Engineer: This site on the Laminin G-like domain of Drosophila melanogaster laminin subunit alpha mixes exposed hydrophobic side chains with polar and charged ones. How does a minibinder cover the greasy groups without burying the polar ones unpaired?

The target sequence is: RGLFFNNQKAFVKIFDHFDVGTEMKISFDFRPRDPNGLLFSVHGKNSYAILELVDNTLYFTVKTDLKNIVSTNYKLPNNESFCDGKTRNVQAIKSKFVINIAVDFISSNPGVGNEGSVITRTNRPLFLGGHVAFQRAPGIKTKKSFKGCISKVEVNQRMINITPNMVVGDIWQGYC

The starting binder, our first template, is: MPSFNFSIKTLKMLQKAVARELERMAKKAKKKKMSKKEKKKYKRLKKAYAYLLTQLLRKEGEERQQ

In silico complex, binder last:
Amino acid sequence: RGLFFNNQKAFVKIFDHFDVGTEMKISFDFRPRDPNGLLFSVHGKNSYAILELVDNTLYFTVKTDLKNIVSTNYKLPNNESFCDGKTRNVQAIKSKFVINIAVDFISSNPGVGNEGSVITRTNRPLFLGGHVAFQRAPGIKTKKSFKGCISKVEVNQRMINITPNMVVGDIWQGYC
Amino acid sequence: MPSFNFSIKTLKMLQKAVARELERMAKKAKKKKMSKKEKKKYKRLKKAYAYLLTQLLRKEGEERQQ
């Protein structure tokens, strides 16, 4: 079921409390209309996991409780744009000290951390497509909400049924 | 040319085995500093873990397209 994002103040709150831990996989289909936008974020006191578009490049960054930062990115081949009207699958994966992005099942170079990068304790909401307070969200590079379509959201191999009570602001269902 | 395409189950088993060895070596290192040889092995195992994760992502994607 597709969600259309086109409002800077709109976002989805999937969970009130989400812990990244040692293993995390977030997957969805998307069709961006802007080369900049926050896809998801989750935070703890000194920790976070963030996936975002910045100037047509996907960035996945994880900061652990021990303040170790691991990052990787994905750039489309041949300077292609994510904003070309094609729907693509995106996966952001963390397994212990390794993180990856995969687009249409072709992965980035992995981000490889150290022993301090194995566990990422978070306890705040998992936000999709935007954020309740960008100025208070450390590690987010873009200050822009996602514009375009997101569908088929999976968190840790569980398909998420996004209901109206999870949605803040104007997000349109079924226009994708 | 023969190609070794490990199943998702096999890749998960290999990844778990590598993870167990990494954990064992890390626990040992808390008690006694790793030798030069042990550090080299540890680095290779970290690379193997990352490689296995990449292969799992590829295989899972291939199955979803079928």

Analyst: All structures and binding effects here are model predictions, and experiments might show something different. The binder's second helix lies across target strand residues Ile93, Ser95, Val98 and Asn100 and reaches loop residue Phe105. Its first helix meets the target loop at Lys96 and Phe97.

Engineer: What do Leu53Phe and Arg58His do in the binder's second helix?

Analyst: The design ranks lower. Leu53 sits against target Ile93, Ser95 and Val98, while Arg58 only grazes target Phe105. A rigid ring may fit poorly where leucine lay, but the new complex is too uncertain to tell.

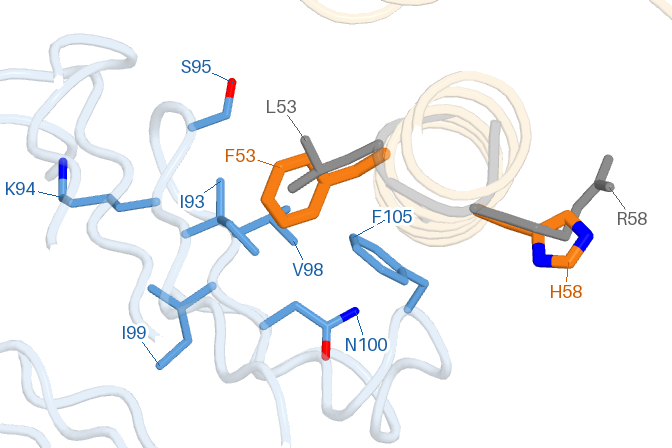
Leu53Phe and Arg58His near target Ile93, Val98 and Phe105, with old side chains gray, new ones orange and target residues blue. Here and below, any dashes link polar atoms that lie close in one sampled model; the text follows the consensus of the predictions, so the two can differ.

Engineer: And Leu57Phe with Gly61Val?

Analyst: The calculation strongly disfavors them. Leu57 contacts target Ile93 and Asn100, and Gly61 skims target Phe105. Both replacements add bulk, so crowding is plausible, although no reliable placement emerges.

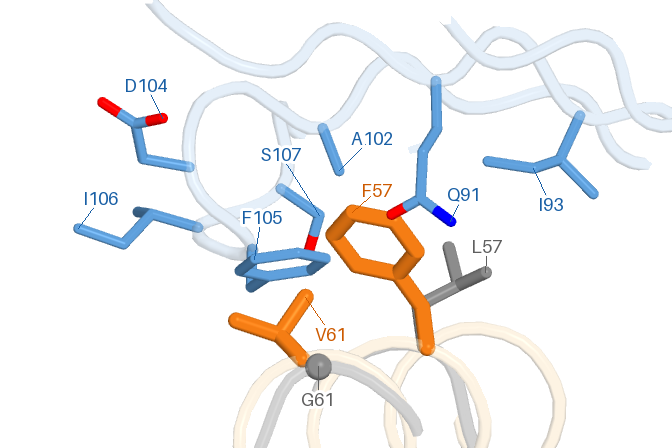
Leu57Phe and Gly61Val, overlaid on the template's pose, near target Ile93 and Phe105.

Engineer: What about Arg64Pro and Gln65Ser?

Analyst: Predicted affinity decreases. Both original residues lean on target Phe105, and Arg64 forms a salt bridge with target Glu154. Proline removes that charge and tends to disrupt helices, either of which could matter, but the new contacts are unresolved.

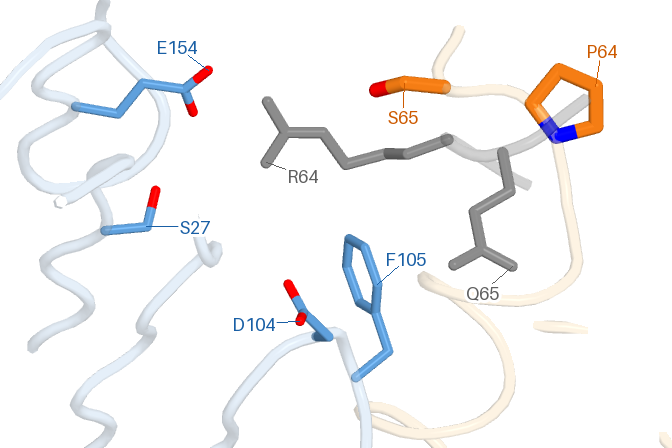
Arg64Pro and Gln65Ser near target Phe105 and Glu154.

Engineer: How do Leu57Trp and Gly61Ile fare?

Analyst: They are predicted to be harmful. Leucine's fit against target Ile93 and Asn100 gives way to an uncertain arrangement. Again, I infer limited room for enlarging both positions.

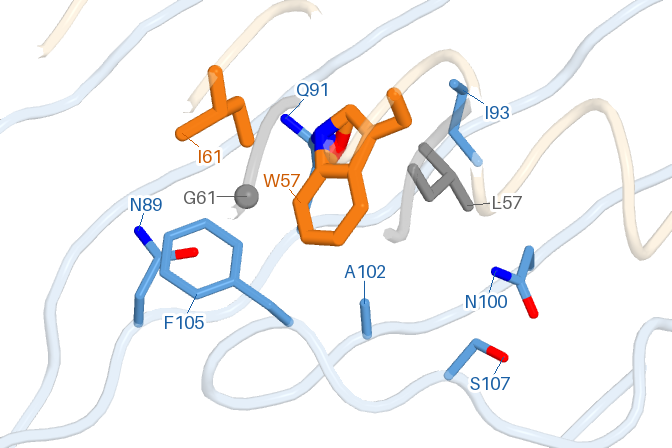
Leu57Trp and Gly61Ile near target Ile93, Asn100 and Phe105.

Engineer: Suppose Leu53Phe comes with Leu57Ala?

Analyst: The predicted effect is negative. Both leucines covering target Ile93 change, one growing and one shrinking. Without a dependable pose, neither can be singled out.

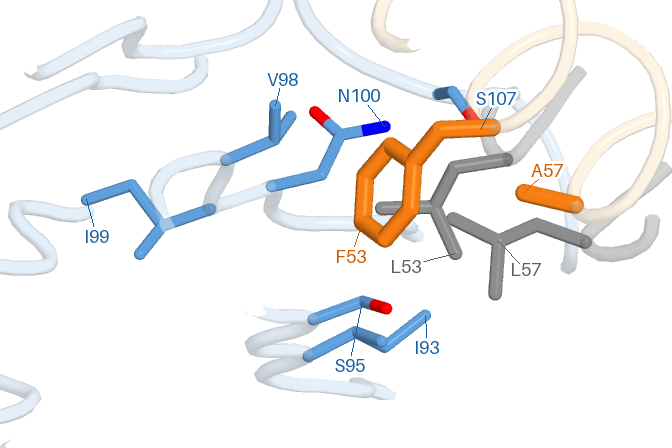
Leu53Phe and Leu57Ala near target Ile93, Val98 and Asn100.

Engineer: What happens with Leu57Asp and Gln65Phe?

Analyst: This design ranks far lower. The template's contacts with target Ile93, Asn100 and Phe105 have no trustworthy counterparts here. Aspartate may be costly because a charge must shed water to occupy leucine's place, though Phe65 could contribute.

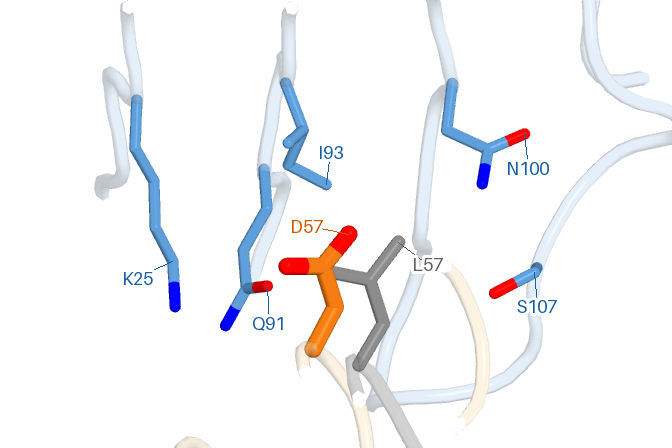
Leu57Asp near target Ile93 and Asn100.

Engineer: And Lys46Leu with Leu53Phe?

Analyst: The pair is disfavored by the calculation, so the starting design remains the template. Lys46 rests on target Phe97 and hydrogen-bonds to the backbone of target Gly113, which leucine's side chain cannot do. The new binding geometry is unclear. All three designs with Phe53 rank lower, though each carries another replacement.

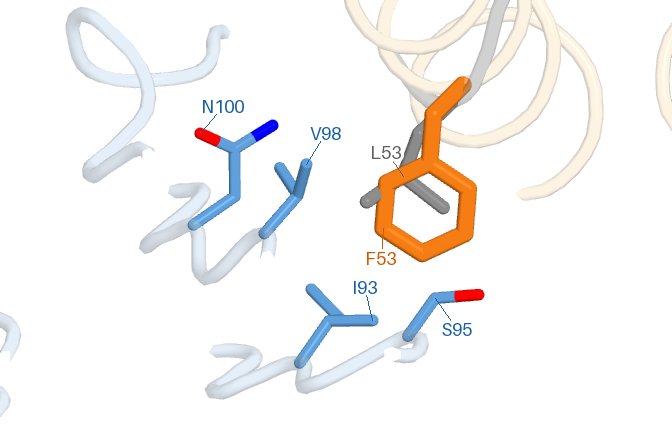
Leu53Phe, overlaid on the template's pose, near target Ile93, Ser95 and Val98.

Engineer: What do Thr54Val and Leu57Val do?

Analyst: Predicted affinity increases greatly, and this becomes the template. Thr54 hydrogen-bonds to target Asn100, whereas Val54 nestles against target Ser107 and Pro110. Position 57 trades target Ile93 and Asn100 for Phe105. Elsewhere, binder Lys46 gains contact with target Val112, and binder Glu60 with target Phe105. Swapping a hydroxyl for a methyl and shortening the leucine may let the helix settle more snugly, but the credit belongs to the pair.

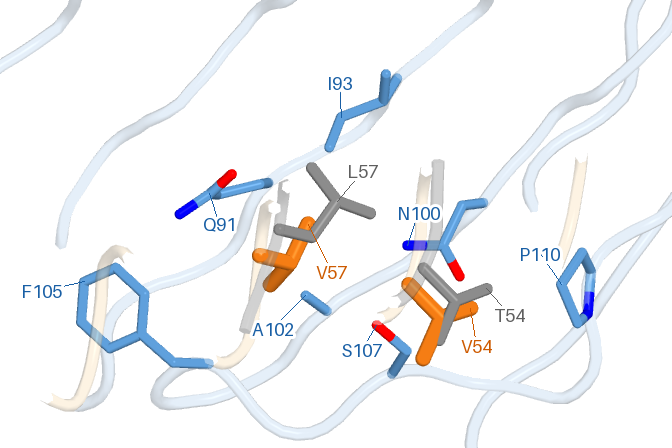
Thr54Val and Leu57Val near target Asn100, Phe105, Ser107 and Pro110.

Engineer: What about Leu22Val and Ala26Glu in the first helix?

Analyst: The design is favored by the calculation and becomes the template. Val22 keeps leucine's contact with target Phe97. Glu26 presses against target Glu115, which alanine only brushes, bringing like charges together, and binder Tyr42 loses its hydrogen bond to that glutamate. These contacts do not explain the gain.

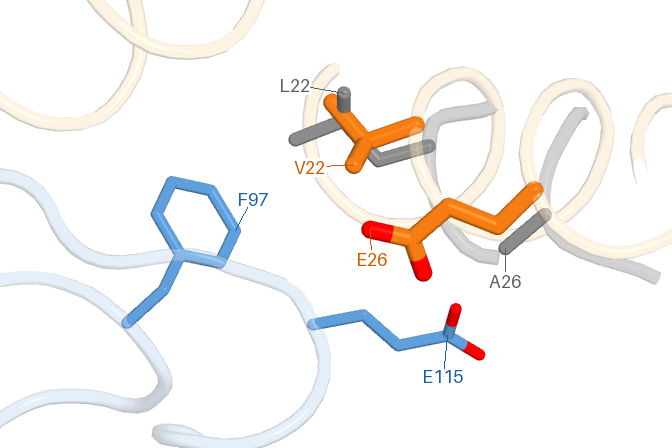
Leu22Val and Ala26Glu near target Phe97 and Glu115.

Engineer: How about Thr10Glu and Ala48Leu?

Analyst: They are predicted to be harmless, with no gain to carry forward. Neither position consistently touches the target before or after, which probably explains the tolerance.

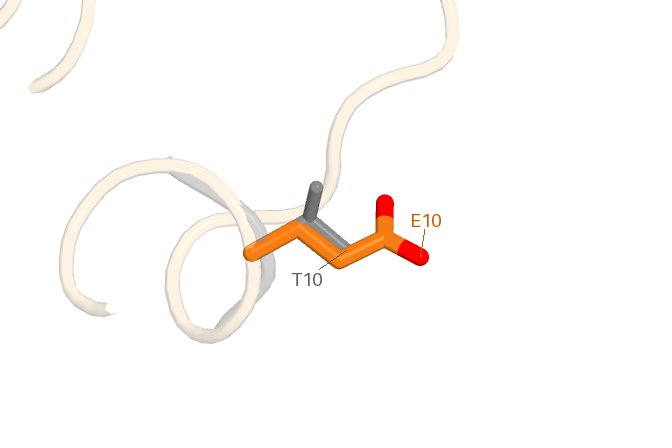
Thr10Glu, with no target residue close enough to draw.

Engineer: What follows from Lys46Ile and Tyr49Asp?

Analyst: Predicted affinity decreases sharply. Tyr49 hydrogen-bonds to target Ser95 and spreads over the target from Ser95 through Val98, while aspartate hardly reaches Ser95 and Val98. Ile46 still meets target Phe97 and Val112 but loses the Gly113 backbone bond. Binder Leu53 also leaves target Ser95, and binder Glu60 loses a hydrogen bond to target Gln91. Losing both ring coverage and hydrogen bonds is a likely cause.

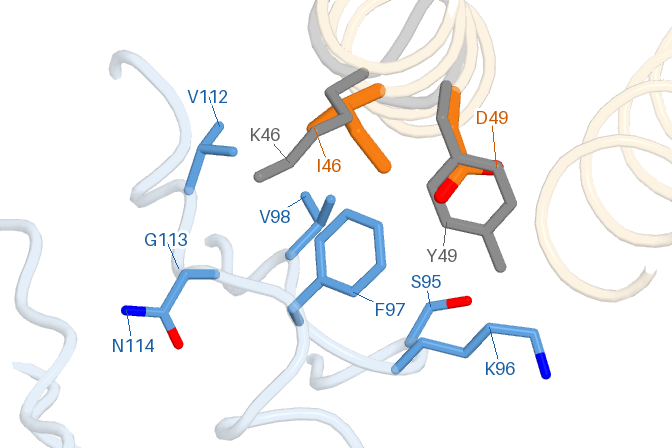
Lys46Ile and Tyr49Asp near target Ser95, Phe97, Val112 and Gly113.

Engineer: And Lys39Tyr with Gln65Arg?

Analyst: The ranking is essentially unchanged, and the template stays. Gln65 has no persistent target contact in this template, nor does Lys39 or either replacement.

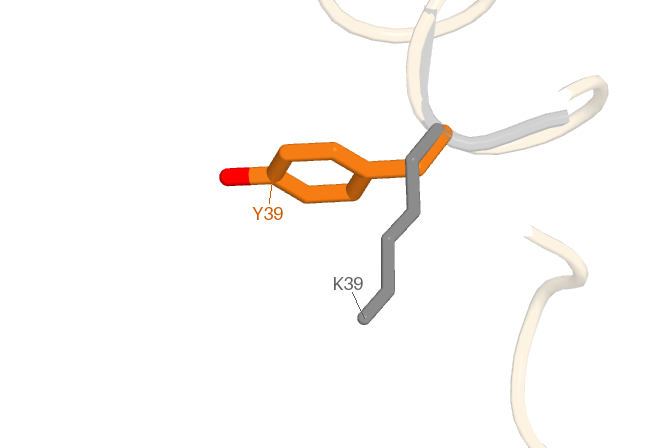
Lys39Tyr, with no target residue close enough to draw.

Engineer: What do Ala50Phe and Glu60Trp do?

Analyst: The predicted effect is strongly negative. Ala50 fits against target Val98 and Pro110, but phenylalanine retains only Pro110. Glu60 pairs with target Lys25, hydrogen-bonds to Gln91 and touches Phe105, while tryptophan simply lies against Lys25. Binder Leu53 loses target Ser95 and Val98, and binder Tyr49 loses target Lys96. The larger rings may displace the helix, at a cost that new contacts, including a salt bridge from binder Arg64 to target Asp29, do not repay.

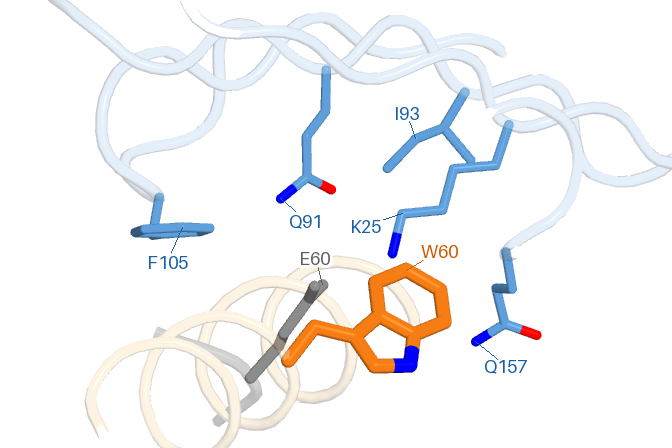
Glu60Trp near target Lys25, Gln91 and Phe105.

Engineer: How do Pro2Asn and Glu26Val compare?

Analyst: The predicted effect is neutral, so neither is kept. Position 2 makes no lasting target contact either way. Val26 still touches target Glu115 without the like-charge pairing, suggesting that this repulsion matters little.

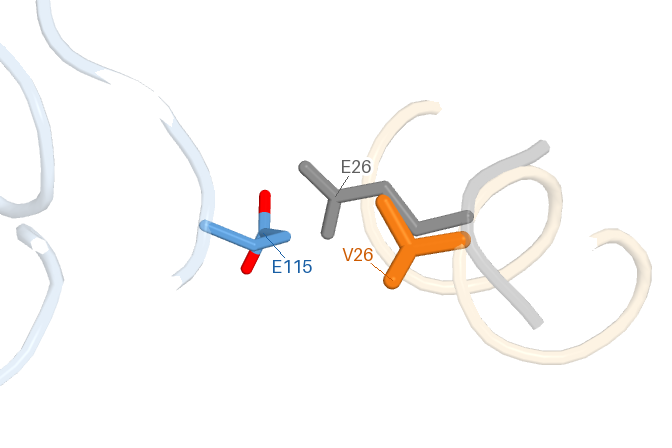
Glu26Val beside target Glu115.

Engineer: What about Tyr49Ala with Glu60Trp?

Analyst: They are predicted to be very harmful. Of tyrosine's target contacts, alanine keeps only Phe97. Trp60 touches target Phe105 but lacks glutamate's links to Lys25 and Gln91. Binder Gln15 picks up a hydrogen bond to target Ser95, apparently too little compensation. Either replacement could drive the loss.

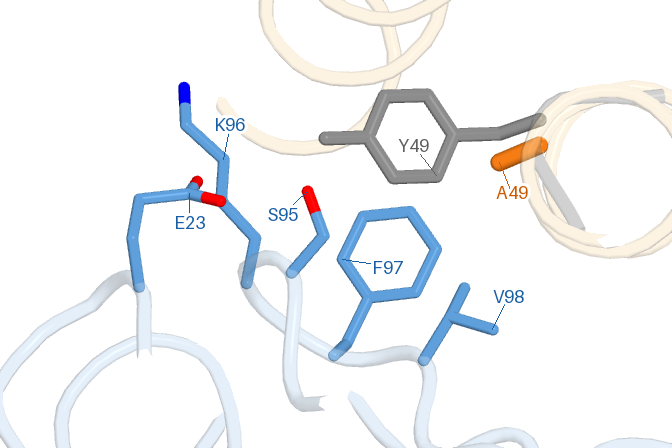
Tyr49Ala near target Ser95, Lys96, Phe97 and Val98.

Engineer: And Val22Ile with Lys46Gln?

Analyst: The design ranks lower. Ile22 retains target Phe97, and Gln46 retains target Phe97 and Val112, but the bond to the Gly113 backbone disappears. Lysine's reach may matter, since Ile46 also loses that bond, though extra bulk at position 22 remains a possible cause.

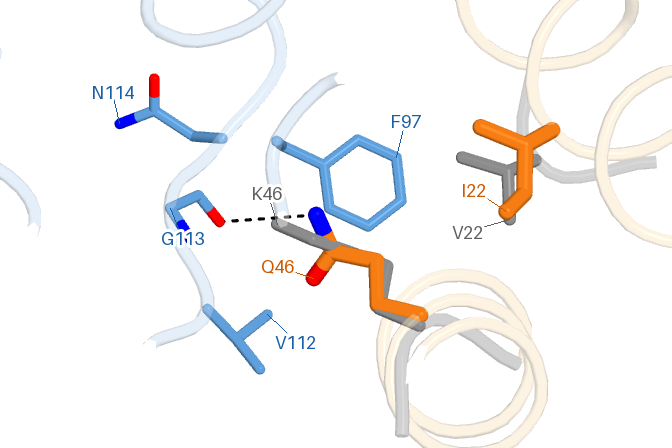
Val22Ile and Lys46Gln near target Phe97, Val112 and Gly113.

Engineer: Which design ranks highest overall?

Analyst: The one carrying Leu22Val, Ala26Glu, Thr54Val and Leu57Val. It ranks far above the start, and its interface is confidently predicted.

Its sequence is: MPSFNFSIKTLKMLQKAVAREVERMEKKAKKKKMSKKEKKKYKRLKKAYAYLLVQLVRKEGEERQQ

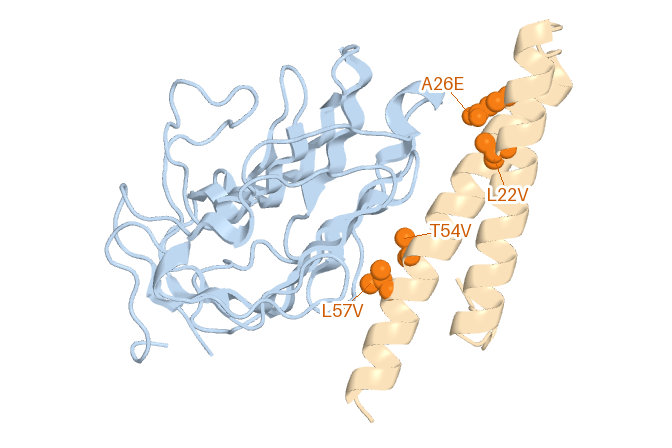
The final complex, with the target pale blue, the binder pale orange and side chains differing from the start as orange spheres.

Engineer: What does this target want from a binder?

Analyst: The predictions favor a helix with a compact nonpolar center and polar anchors on either side. Binder Tyr49 supplies a ring and a hydrogen bond at target Ser95 through Val98. Small Ala50 fits target Val98 and Pro110, Leu53 covers target Ile93, Ser95 and Val98, and Val54 and Val57 together meet target Ser107, Pro110 and Phe105.

On one side, the long binder Lys46 reaches the target's Gly113 backbone. On the other, acidic Glu60 engages target Lys25 and Gln91, while Arg64 rests on target Phe105. The first helix adds Val22 against target Phe97, with salt bridges from Glu23 to target Lys96 and from Lys30 to target Glu115.

The predictions disfavor designs with aromatic rings at binder positions 50, 53, 57 or 60, aspartate at 57, proline at 64, or the loss of Lys46 or Tyr49. Because the replacements come in pairs, each single-position preference remains an inference.